User: The target is methylated-DNA--[protein]-cysteine S-methyltransferase from Pseudomonadota: MDQIVVKTPIGKIAVDYQDDFVMEVRQVADQVRALSKKDPFAVEIQKQLTAYFSGDLEEFNLPFLFKQGTDYQLRVWDQIRKISFGSTKTYGEIAKKIKSGPRAVGNACRRNQLLLLVPCHRVVSVAGLGGFMGDDTGKLVQRKQWLLDHEQVVDS

The starting design is a 90-residue minibinder: QSVRGKEGKEVLRELLEEPGSPVTEEMIPFEELVDNVDDAAYYYLDGASEETVVKDLKMSYELDDEKARNVAILAVRFLEKWFRRQREKQ

What does the site look like?

Advisor: The target offers positive charges at Arg75, Lys96, Lys99 and Arg103, a stretch of small residues from Ser100 to Pro102, and hydrophobic surfaces at Tyr72 and the loop carrying Phe132 and Met133. All structures and outcomes here come from computed predictions, not from measurements of binding.

User: Each step alters the best binder so far, the parent. What comes of changing tyrosine 43 to methionine, methionine 59 to glutamate and serine 60 to alanine?

Advisor: This is predicted to be very helpful, and the variant becomes the parent. The starting design has no reliable placement on the target. Now binder Met43 rests against target Ser100, while on the binder's third helix Glu59 forms a salt bridge with target Arg75 and Ala60 meets target Tyr72. Charge pairing and a close fit plausibly settle the binder, though no single replacement can take the credit.

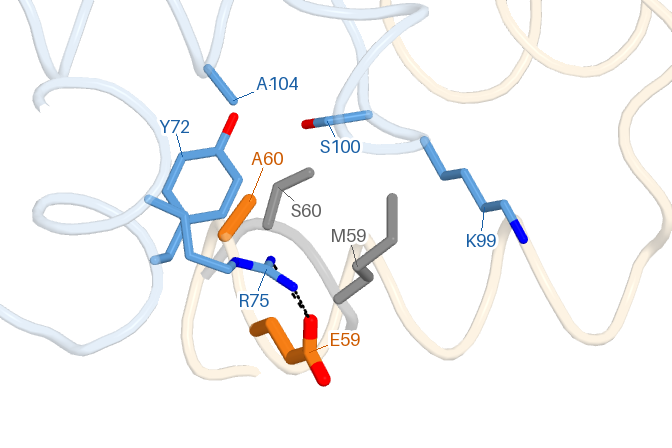
Methionine 59 to glutamate and serine 60 to alanine near target Tyr72 and Arg75, with old side chains gray, new ones orange and target residues blue. The close-ups each come from a single predicted structure, whose polar contacts are dashed; some don't hold up in repeat predictions, and the text doesn't count them.

User: What about glycine 5 to alanine, aspartate 35 to tyrosine and aspartate 39 to isoleucine?

Advisor: They are predicted to be very harmful, so the parent stays. In the parent, Gly5 only grazes the target's Phe132 loop, but Asp35 pairs with target Arg103, and Asp39 hydrogen-bonds to the backbone of target Arg103 and Ala104. The variant cannot be placed reliably, perhaps because both carboxylates are gone.

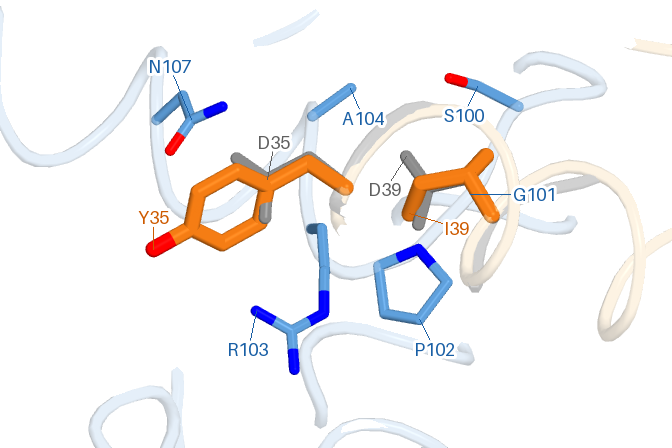
Aspartate 39 to isoleucine and aspartate 35 to tyrosine, overlaid on the parent's pose near target Arg103 and Ala104.

User: And lysine 9 to valine, aspartate 46 to glutamate and aspartate 56 to glutamate?

Advisor: This step is predicted to be harmful and is dropped. Binder position 9 still touches target Met133, and position 46 keeps its salt bridge to target Lys96. The longer Glu56, however, trades a hydrogen bond with target Ser100 for a salt bridge with target Arg75 and contact with target Lys99. That may be a poor exchange, even though binder Tyr42 gains a hydrogen bond to the backbone of target Gly92.

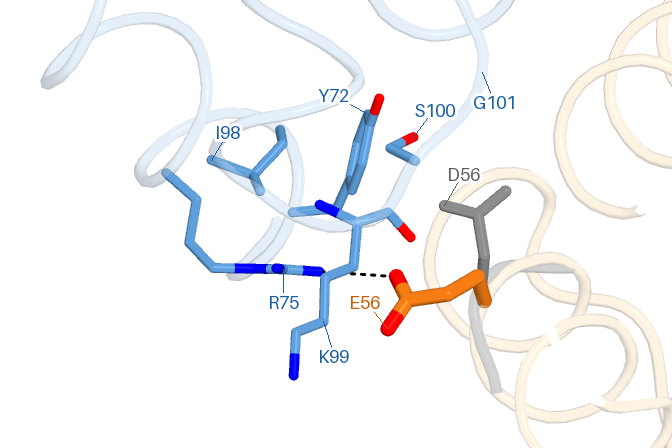
Aspartate 56 to glutamate, with target Arg75, Lys99 and Ser100.

User: How do leucine 12 to lysine, methionine 43 to isoleucine and tryptophan 82 to phenylalanine fare?

Advisor: Together they are predicted to be very harmful, leaving no dependable pose. The parent's Leu12, Met43 and Trp82 lie against target Met133, Ser100 and Phe132, respectively. A charge beside methionine or a branched side chain beside serine could fit badly, but the effects cannot be separated.

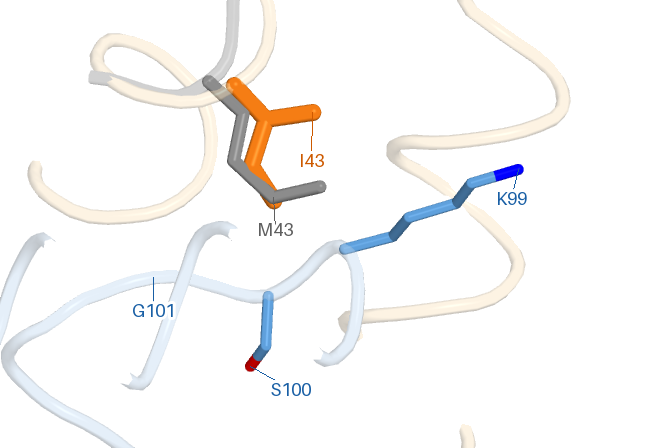
Methionine 43 to isoleucine beside target Lys99, Ser100 and Gly101.

User: What of aspartate 39 to methionine, methionine 43 to leucine and aspartate 56 to serine?

Advisor: The combination is predicted to be very harmful, and the binder's placement becomes uncertain. All three parent residues meet the target stretch from Ser100 to Ala104. Methionine cannot reproduce Asp39's hydrogen bonds to the target backbone, and serine may be too short to stand in for Asp56.

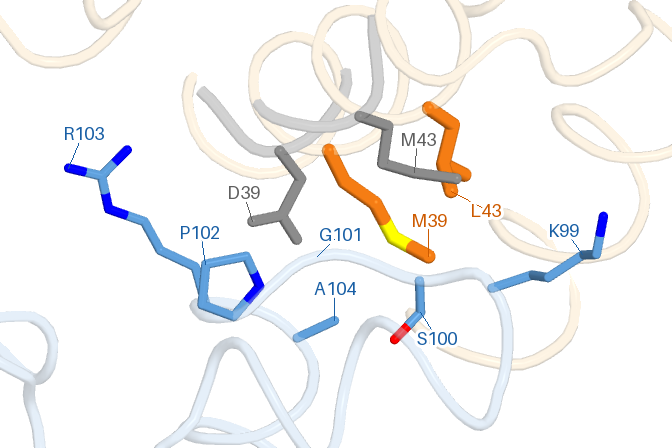
Aspartate 39 to methionine and methionine 43 to leucine along target Lys99 to Ala104.

User: What does arginine 4 to valine do alone?

Advisor: It is predicted to be helpful and is carried forward. Arg4, in the binder's first helix, hydrogen-bonds to the backbone of target Gly130, whereas Val4 merely brushes target Gly131 and Phe132. The contacts do not explain the gain.

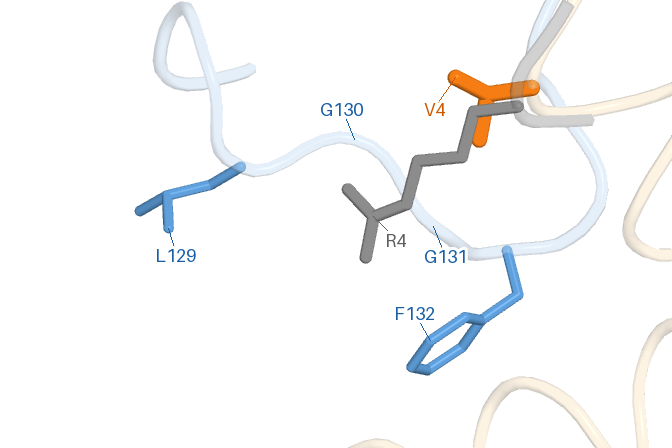
Arginine 4 to valine near target Gly130, Gly131 and Phe132.

User: How about leucine 45 to phenylalanine, glutamate 59 to histidine and alanine 60 to valine?

Advisor: These replacements are predicted to be very harmful, and no convincing complex emerges. Histidine lacks the negative charge that pairs Glu59 with target Arg75. The larger side chains at 45 and 60 might also crowd their target neighbors, Phe132 and Tyr72.

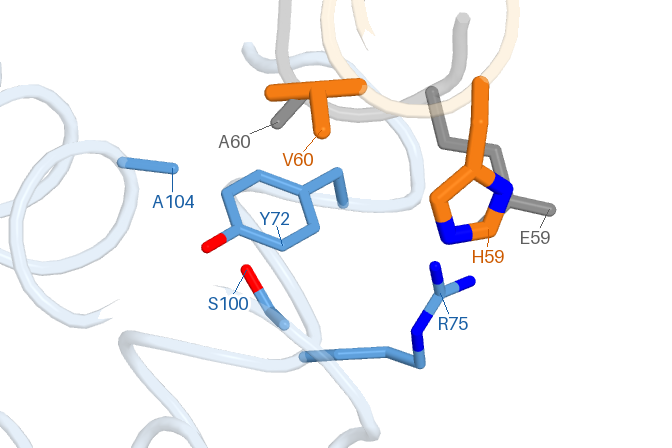
Alanine 60 to valine and glutamate 59 to histidine, with target Tyr72 and Arg75.

User: And leucine 45 to aspartate by itself?

Advisor: It is predicted to be harmless but brings no gain, so the parent keeps leucine. Both side chains reach target Phe132 from the binder's second helix, which suggests that this contact does not need a hydrophobic residue.

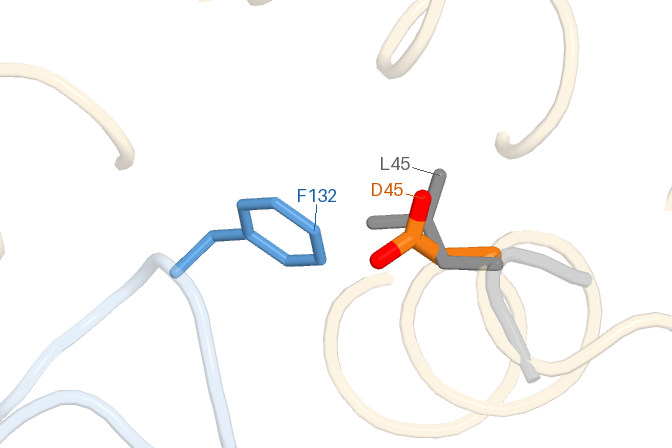
Leucine 45 to aspartate beside target Phe132.

User: What if leucine 45 to glutamate comes with leucine 16 to valine and glutamate 62 to glutamine?

Advisor: That step is predicted to be harmless, and the parent stands. Binder Glu45 hardly reaches target Phe132, position 16 has no steady target contact either way, and loop position 62 still only skims target Thr70. These positions seem to contribute little.

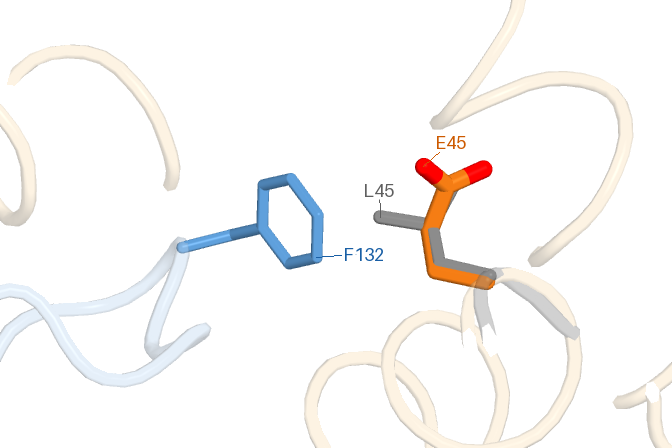
Leucine 45 to glutamate beside target Phe132.

User: What happens with aspartate 56 to asparagine?

Advisor: The replacement is predicted to be harmless, though the parent is retained. Asparagine is similar in size and preserves the hydrogen bond and packing with target Ser100, so the charge appears dispensable. Elsewhere, binder Asp46 gains packing against target Lys96, while binder Asp38 loses it against target Met133.

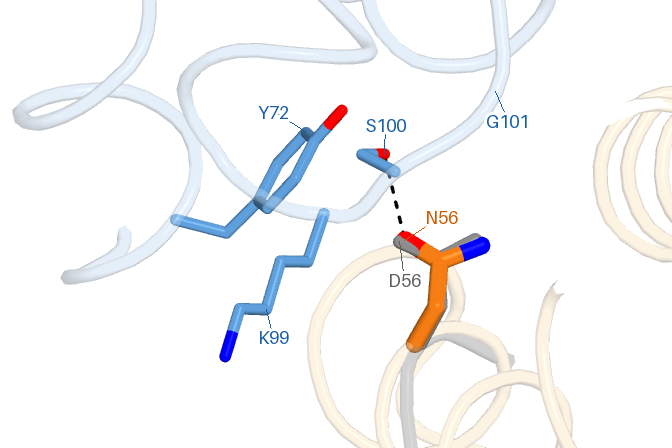
Aspartate 56 to asparagine near target Lys99 and Ser100.

User: And glutamate 59 to isoleucine?

Advisor: On its own, this is predicted to be very harmful. The salt bridge with target Arg75 disappears, and the binder adopts a different pose, with Ile59 against target Tyr72 and Ser100. The charge pair probably helps position the binder in a way that hydrophobic contact does not.

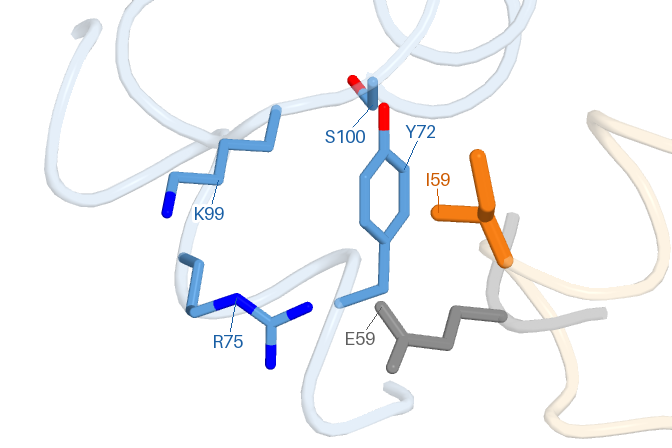
Glutamate 59 to isoleucine, with target Tyr72, Arg75 and Ser100.

User: What follows from glycine 8 to valine, valine 34 to glutamate and aspartate 56 to glutamate?

Advisor: The set is predicted to be very harmful. Binder Val8 makes fuller contact with target Phe132 than glycine does, but binder positions 9, 12, 34 and 37 all lose their packing on target Met133. Glu56 again leaves target Ser100 for Arg75 and Lys99. New contacts from binder Tyr42 to target Gly92 and Lys96 apparently cannot offset these losses.

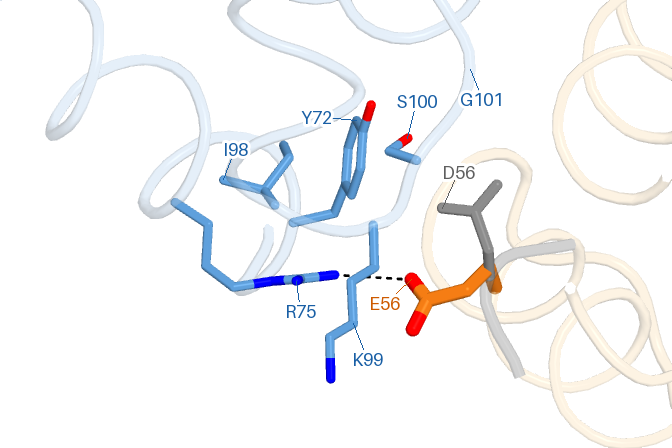
Aspartate 56 to glutamate among target Arg75, Lys99 and Ser100.

User: How about glycine 8 to arginine, aspartate 56 to lysine and glutamate 62 to aspartate?

Advisor: They are predicted to be very harmful, with no trustworthy placement. The parent's Gly8 and Glu62 scarcely touch the target, but arginine may be too bulky beside target Phe132 and Met133. Lysine replaces a short partner of target Ser100 and could be repelled by target Arg75 and Lys99.

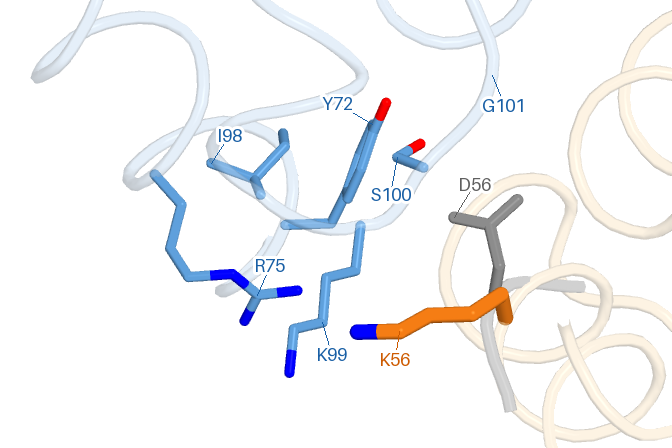
Aspartate 56 to lysine, with target Arg75, Lys99 and Ser100.

User: What does aspartate 38 to serine do?

Advisor: It is predicted to be harmless, without displacing the parent. Binder Asp38 forms a salt bridge with target Arg103 and hydrogen bonds to the backbone of target Phe132 and Met133. Serine touches and hydrogen-bonds to Arg103 alone. Binder Asp35 also loses a hydrogen bond to target Asn107, while binder Tyr42 gains contact with target Leu129. Even a well-connected residue can evidently be replaceable.

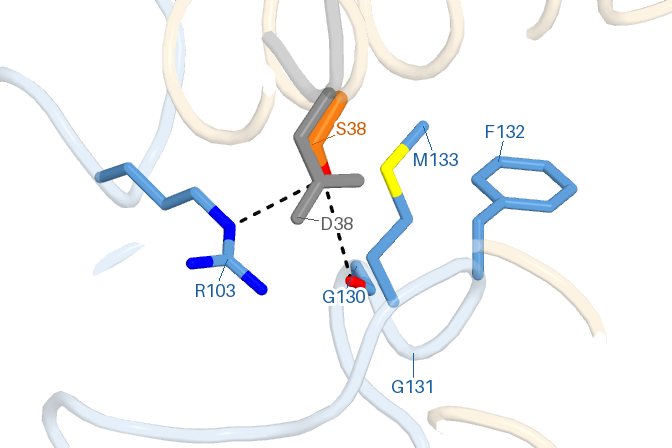
Aspartate 38 to serine near target Arg103, Phe132 and Met133.

User: And glycine 5 to phenylalanine, aspartate 35 to glutamate and alanine 60 to glutamate?

Advisor: This step is predicted to be very harmful and yields no reliable pose. Every side chain grows: position 5 beside the target's Phe132 loop, 35 beside target Arg103 and Asn107, and 60 against target Tyr72. Crowding is plausible, but its source is unresolved.

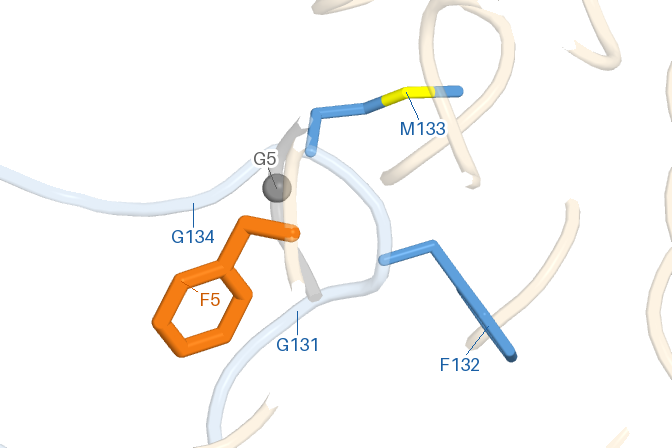
Glycine 5 to phenylalanine, overlaid on the parent's pose beside target Gly131 to Gly134.

User: What about asparagine 36 to glutamate, tyrosine 42 to phenylalanine and aspartate 56 to asparagine?

Advisor: Together they are predicted to be helpful, and all three enter the parent. Where binder Tyr42 touches target Pro102, Phe42 also reaches target Gly92, Lys96 and Gly101, so losing the hydrogen-bonding hydroxyl may let the ring settle closer. Binder Asn56 holds target Ser100 and Asp46 gains packing on target Lys96, as with Asn56 alone. Position 36 has no steady target contact before or after. Phe42 is thus the likeliest contributor, but no variant isolates it.

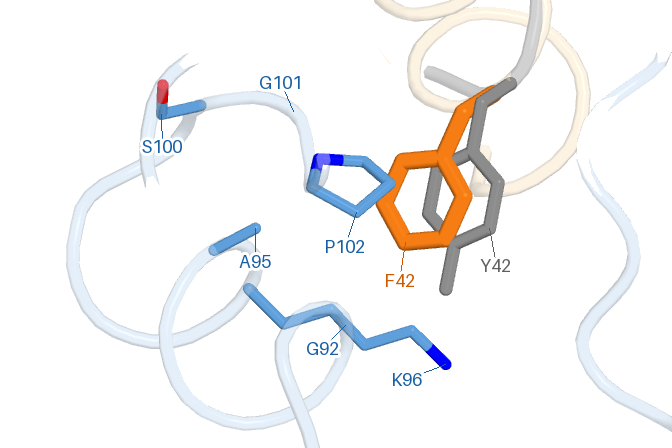
Tyrosine 42 to phenylalanine among target Gly92, Lys96, Gly101 and Pro102.

User: What comes of tryptophan 82 to isoleucine?

Advisor: It is predicted to be harmless, and the parent is unchanged. Trp82, in the binder's fourth helix, lies against target Phe132, while isoleucine makes no lasting contact. Binder Leu12, Val34 and Val37 also lose their packing on target Met133. The contacts do not explain why this costs so little.

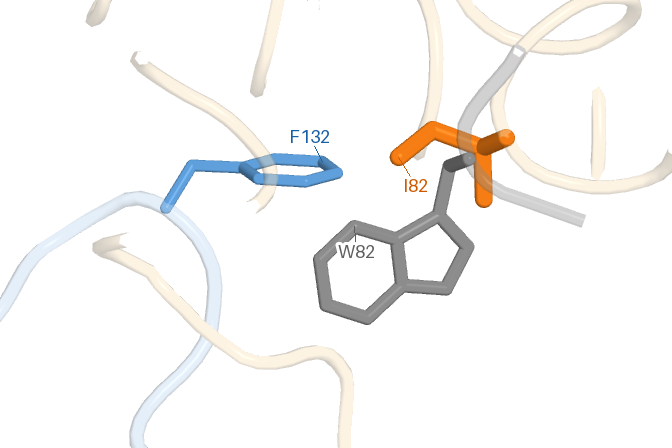
Tryptophan 82 to isoleucine, with target Phe132.

User: Which design is best overall?

Advisor: The current parent, whose modelled interface is confident and far better than the start's. It carries Val4, Glu36, Phe42, Met43, Asn56, Glu59 and Ala60: QSVVGKEGKEVLRELLEEPGSPVTEEMIPFEELVDEVDDAAFMYLDGASEETVVKNLKEAYELDDEKARNVAILAVRFLEKWFRRQREKQ

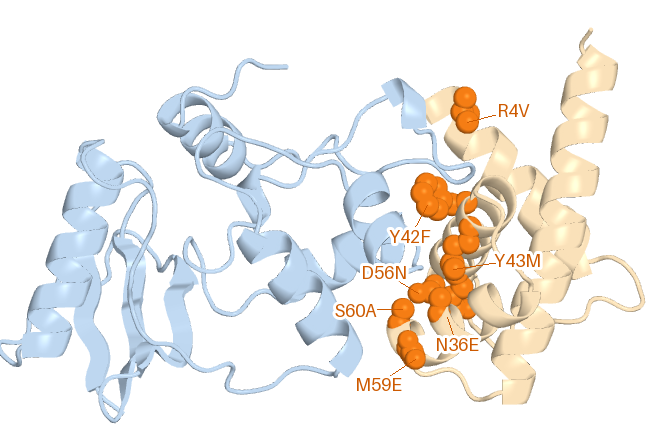
The whole final complex, with the target pale blue, the binder pale orange and side chains that differ from the start as orange spheres.

User: So what does this target want from a binder?

Advisor: The predictions favor acidic residues facing its positive charges. The clearest case is binder Glu59 opposite target Arg75. Binder Asp35 and Asp39 around target Arg103, and Asp46 at target Lys96, fit the pattern, though they are only changed in combinations. At binder position 56, a short hydrogen-bonding aspartate or asparagine suits target Ser100.

They also favor valine over arginine at binder position 4 and, on evidence from grouped replacements, Phe42 beside target Pro102, Met43 on target Ser100 and a small Ala60 on target Tyr72. Hydrophobic binder residues, including Leu12, Val34, Val37, Phe78 and Leu79, surround target Phe132 and Met133, although some of that packing is dispensable and binder positions 38, 45 and 82 tolerate change.

The predictions argue against trading the binder's Glu59 for a hydrophobic residue. More tentatively, they disfavor hydrophobic replacements at 35 and 39, long charged side chains at 56, and extra bulk at 5, 8 and 60.